The starting design is a 122-residue nanobody that sits against a loop-rich face of a putative CBS-domain transcriptional regulator from Thermotogales, using all three CDRs and part of its framework. Every structure and binding outcome here comes from prediction, and nothing has been measured.

Target: MQNLKVKDFMTYDLTFVFENDTVEEVIEILNKTGLSGLCVVDTDLKVVGFVSEDDIIKACLPSYFNLLQTAAFLPDTNLFIKNLKNIAKEPIGKYATKPVFTVKPNDTLLYVSDMIMRKGYRIIPVVDVNNVLLGYVTRAAILQSAINIEIPGEV

Starting nanobody: QVQLQESGGGLVQPGGSLRLSCAASGFTLYDYLMYWVRQAPGEGREWVSVIRPNSDITYYADSVKGRFTIARDNVKNTLYLLMDSLKSDDTAVYYCAAFRVDDEAVIATRHWGQGTQVTVSS

Numbering runs sequentially along each chain, with no antibody scheme. The binder's L33, W47 and V50 cover target F16 and F18, while its Y35, V37, R45 and R110 gather around target T43 and D44. CDR3 lays F99 and V101 across target Y12, L14, L45, V132 and L134. Along a target helix, binder Y59 touches I29 and binder K65 pairs with E25.

Step 1 is D103P, which probably leaves the binder holding the target more tightly, going by the prediction. Both aspartate and proline at this CDR3 position rest against target Y12, so the contacts alone don't explain the gain. Proline may stiffen the loop while offering the tyrosine an uncharged ring. D103P enters the parent sequence, the best design so far, on which the next step builds.

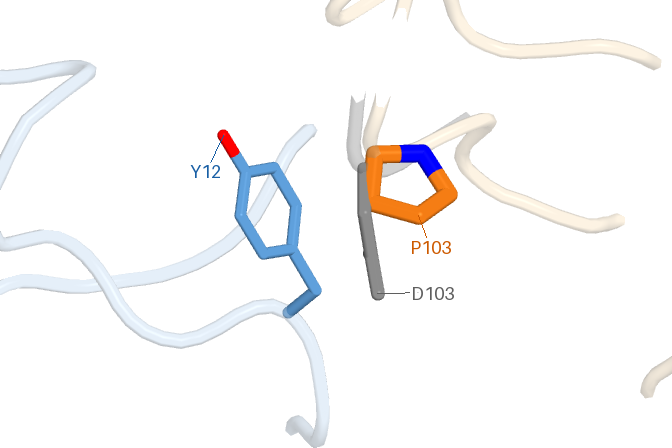
D103P beside target Y12, with the old side chain in gray, the new one in orange and the target in blue. In every panel, a dashed line is a polar contact in that particular model; the text follows the consensus of the predictions, so the two can differ.

Under step 2, L33V/V50A, predicted binding is far worse. In the parent, L33 in CDR1 meets target F16 and V50 in CDR2 meets target F18, whereas the variant cannot be placed reliably. Shorter side chains plausibly leave those rings poorly covered, though I can't divide the blame between the replacements. Neither is kept.

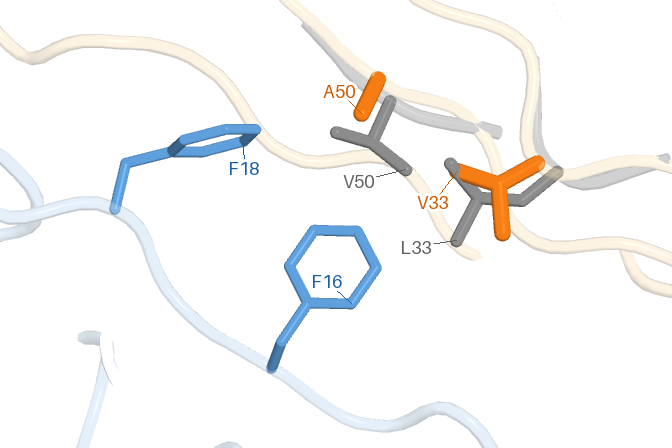
L33V/V50A with target F16 and F18.

The F99W change in step 3 is predicted to hurt binding badly. F99 in CDR3 nestles against target L45 and V132, and with tryptophan no dependable binding geometry emerges. Since both residues are aromatic, I suspect the larger indole doesn't fit this hydrophobic spot. F99 stays.

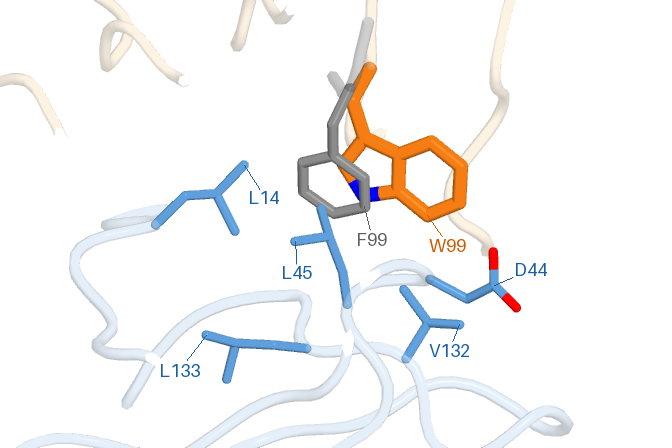
F99W among target L14, D44, L45, V132 and L133.

The way I read the prediction, Y59L in step 4 is a loss for binding. Leucine at this CDR2 position touches target I29, just as tyrosine does. Elsewhere, binder R110 gains a salt bridge to target D44, but binder Y35 loses its hydrogen bond to the target's T43 backbone. The smaller side chain may cover the same spot less well. The parent keeps Y59.

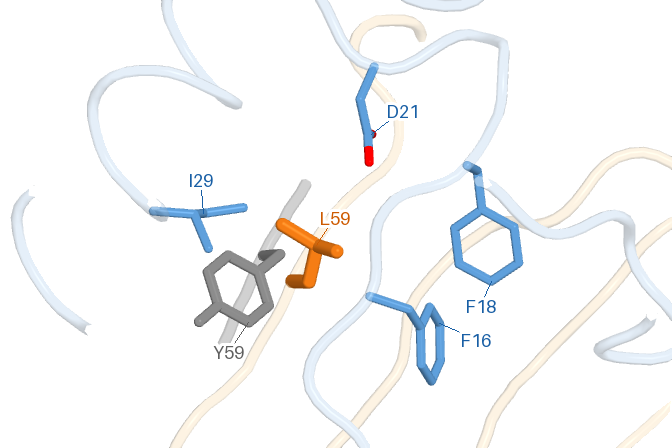
Y59L with target F16, F18, D21 and I29.

In step 5, grafting V101R/P103F onto the parent sequence greatly loosens its modelled grip. Beforehand, binder V101 lies against target Y12 and L134, and P103 also touches Y12. Afterward, the nanobody has no trustworthy placement. A long, charged arginine may suit that greasy patch poorly, or losing proline may relax CDR3, but the pair doesn't separate these effects. Both are dropped.

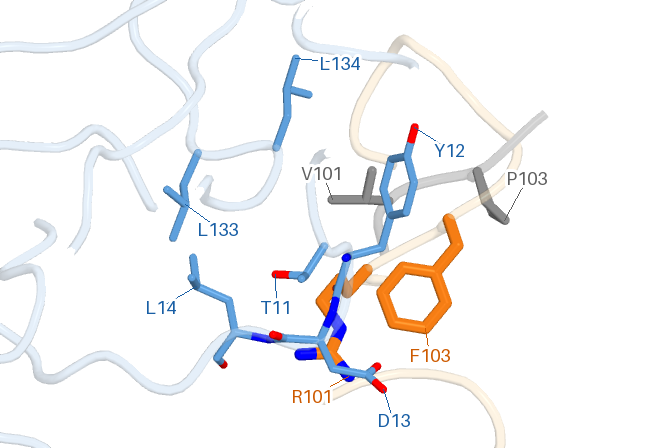
V101R/P103F laid onto the parent's pose, near target Y12, L14 and L134.

Step 6, Y35L/P103K, is expected to leave the binder holding the target less tightly. The parent's Y35, in CDR1, hydrogen-bonds to the backbone of target T43 and leans on target L45, while P103 meets target Y12. Leucine has no hydroxyl for that bond, and lysine trades a rigid ring for a flexible, charged chain. The variant's position is too uncertain to show which matters, and the parent stands.

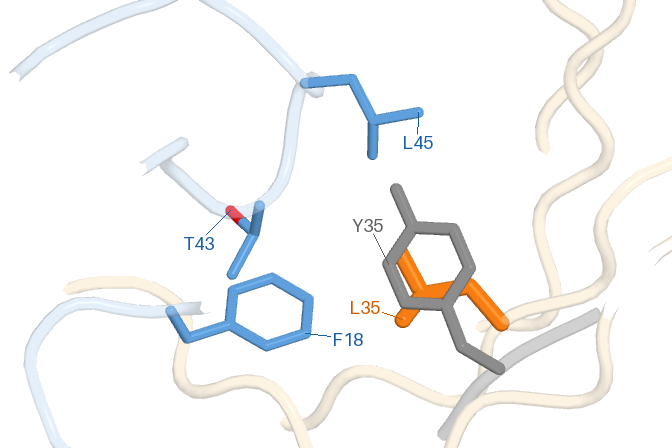
The Y35L replacement with target F18, T43 and L45.

With Y35L alone in step 7, computed binding is far worse, again without a credible docking arrangement. This replacement is therefore damaging by itself, presumably because leucine can reproduce neither the ring against target L45 nor the bond to target T43. The contacts don't tell us why the loss is milder alongside P103K. Y35 is retained.

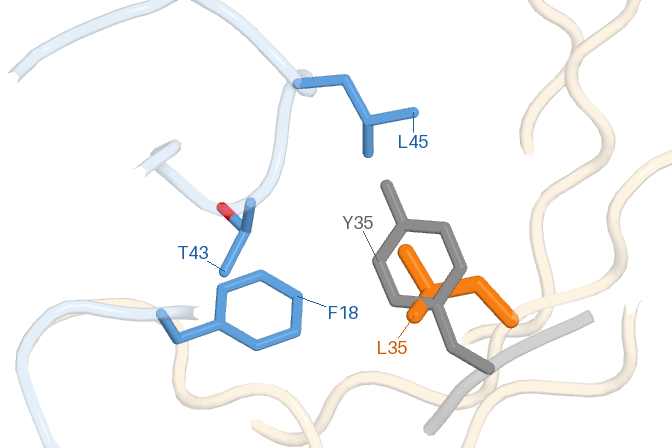
Y35L on its own, beside target F18, T43 and L45.

The R52H/I57E change in step 8 helps predicted binding. Both positions are in CDR2. Histidine only grazes target L14 and T15, as the parent's arginine does. I57 has no consistent partner, whereas E57 lies against K32 on the target helix and forms a salt bridge with it. Binder P103 also gains a backbone hydrogen bond to target Y12, while V50 loses touch with target F18. The charge pair is an appealing explanation, but neither replacement is tested alone. Both join the parent sequence.

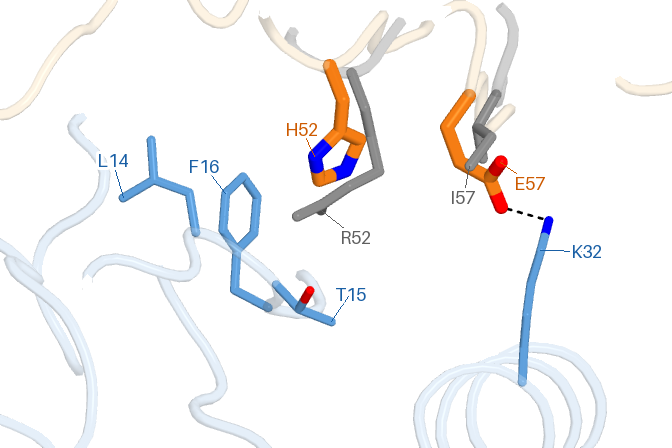
R52H/I57E with target L14, T15, F16 and K32.

Step 9 tries Y59L on this updated parent, and I read the prediction as a gain for binding. Where tyrosine touches target I29, leucine now settles onto target F16, V17 and F18. Framework W47 gives up target D21 for contacts with target F16 and V41, including a hydrogen bond to the V41 backbone. Binder Y35 loses its bond to target T43.

The same replacement loses in step 4, so the R52H/I57E background matters, perhaps by letting leucine reach a more hydrophobic patch. Y59L is carried forward.

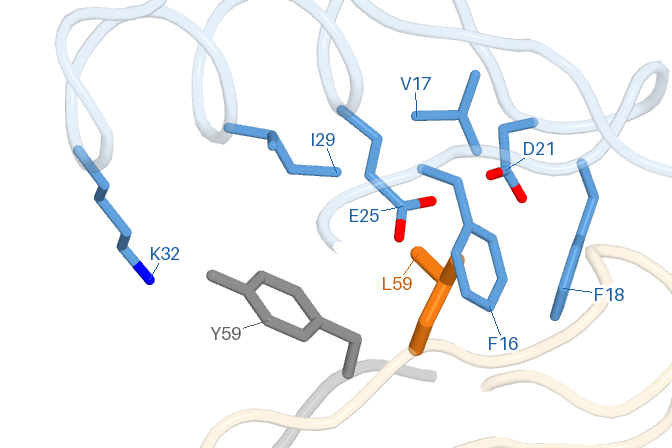
Y59L with target F16, V17, F18, D21 and I29.

Putting L59W into the parent in step 10 loosens its predicted grip. Tryptophan sits against target I29 instead of F16, V17 and F18. Binder W47 leaves target F16 and V41 to return to D21, and the bond from binder Y35 to target T43 reappears. A bulky aromatic seems to restore the earlier, less favorable arrangement, so L59 stays.

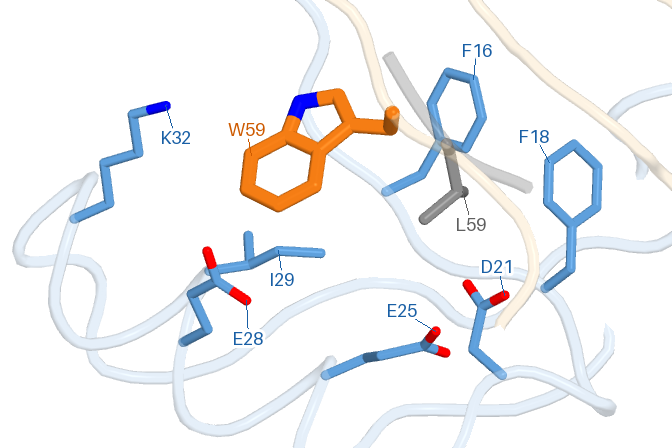
L59W with target F16, F18, D21 and I29.

Step 11, Y35N, probably leaves the binder attached far less tightly, according to the modelling. In the current parent, Y35 rests on target L45 without bonding to T43, and the asparagine variant finds no convincing seat. That suggests tyrosine's bulk and reach matter, and a short polar side chain can't stand in for them. The parent is unchanged.

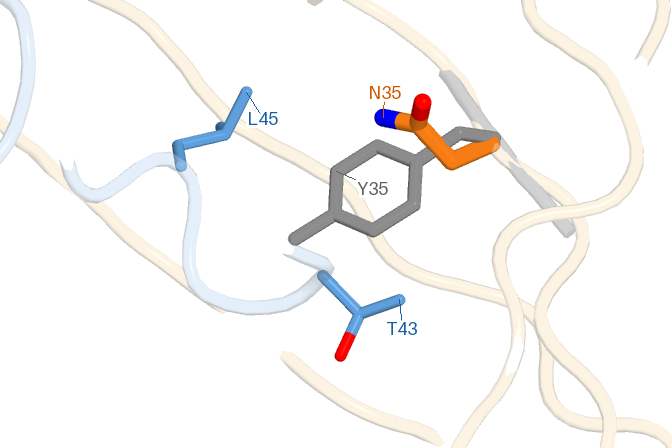
Y35N laid onto the parent's pose, with target T43 and L45.

Under E57Y/P103L in step 12, modelled binding is far worse, and the complex is too uncertain to read. Tyrosine lacks the charge that pairs E57 with target K32. Leucine replaces a proline that both touches target Y12 and hydrogen-bonds to it through the backbone. Either loss could be responsible, and neither replacement is kept.

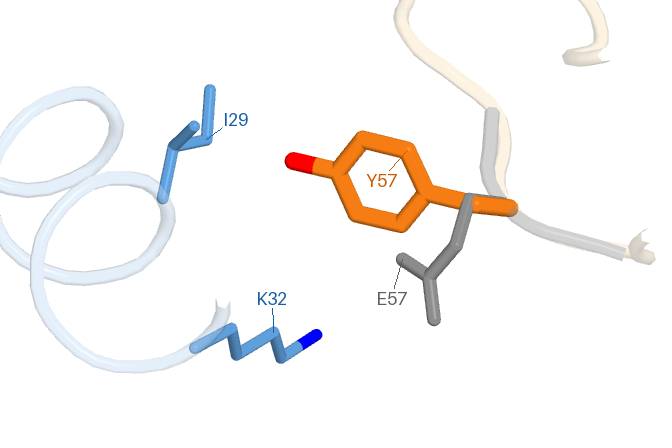
The E57Y replacement laid onto the parent's pose, with target I29 and K32.

The L59K change in step 13 hurts computed binding. Lysine forms a salt bridge with target D21 but abandons F16, V17 and F18. Binder W47 trades target F16 and V41 for a hydrogen bond to N20, and binder Y35 regains its bond to target T43. Apparently these polar gains don't repay the lost hydrophobic packing. Leucine remains.

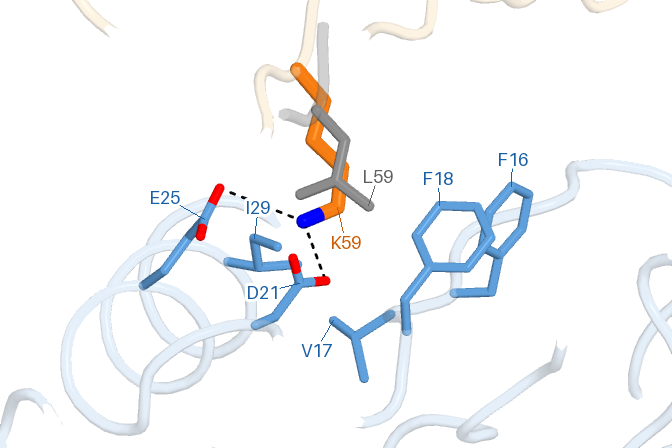
L59K with target F16, V17, F18 and D21.

As I see it, L59D in step 14 is a large predicted loss. Aspartate gives up leucine's hold on target F16, V17 and F18 and finds no lasting partner. The nanobody shifts, with L33 losing target L14 and W47 losing target F16 and its bond to V41. A short acid is poor cover for this patch and may be repelled by target D21 and E25. It is discarded.

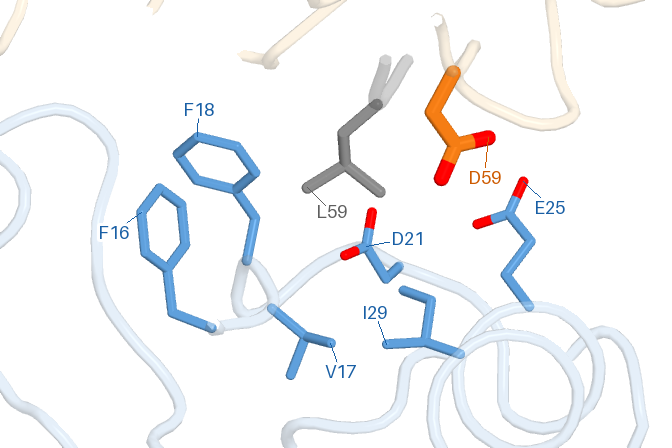
L59D with target F16, V17, F18, D21 and E25.

Grafting Y35V/R110K onto the parent in step 15 sharply weakens its expected grip, leaving no reliable bound structure. Y35 normally meets target L45, while R110 in CDR3 lies along target D44 and hydrogen-bonds to its backbone. Valine fits the pattern of smaller residues failing at 35, so the cost of losing arginine's guanidinium group remains unknown. Neither replacement is adopted.

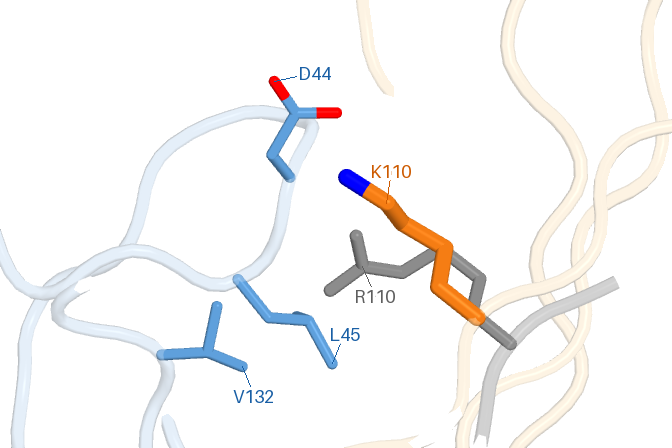
The R110K replacement with target D44, L45 and V132.

The best design overall is the one from step 9, carrying R52H/I57E/Y59L/D103P. It is predicted to bind far better than the start, with moderate confidence in the modelled interface.

Its sequence: QVQLQESGGGLVQPGGSLRLSCAASGFTLYDYLMYWVRQAPGEGREWVSVIHPNSDETLYADSVKGRFTIARDNVKNTLYLLMDSLKSDDTAVYYCAAFRVDPEAVIATRHWGQGTQVTVSS

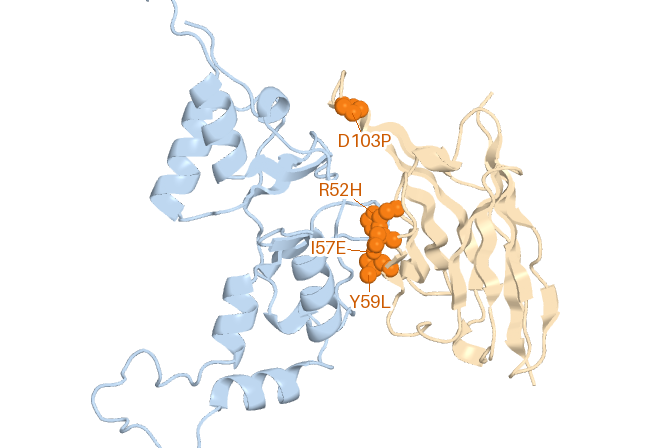
The whole final complex, with the target pale blue, the binder pale orange and the side chains that differ from the start as orange spheres.

For this target, the predictions favor well-fitted hydrophobic cover on two patches. Binder L33, W47, V50 and L59 cover the area around target F16 and F18, while binder Y35, F99 and V101 cover target L14, L45, V132 and L134. Around these, they favor proline at 103 beside target Y12, and glutamate at 57 facing target K32, introduced together with H52. The best design also keeps binder K65 paired with target E25 and R110 against target D44, though neither is tested alone.

The predictions argue against smaller residues at 35, tryptophan at 99, trimming 33 and 50 together, and the V101R/P103F and E57Y/P103L pairs. At 59, they favor leucine over tyrosine only with H52 and E57 present, and in that setting they disfavor tryptophan, lysine and especially aspartate.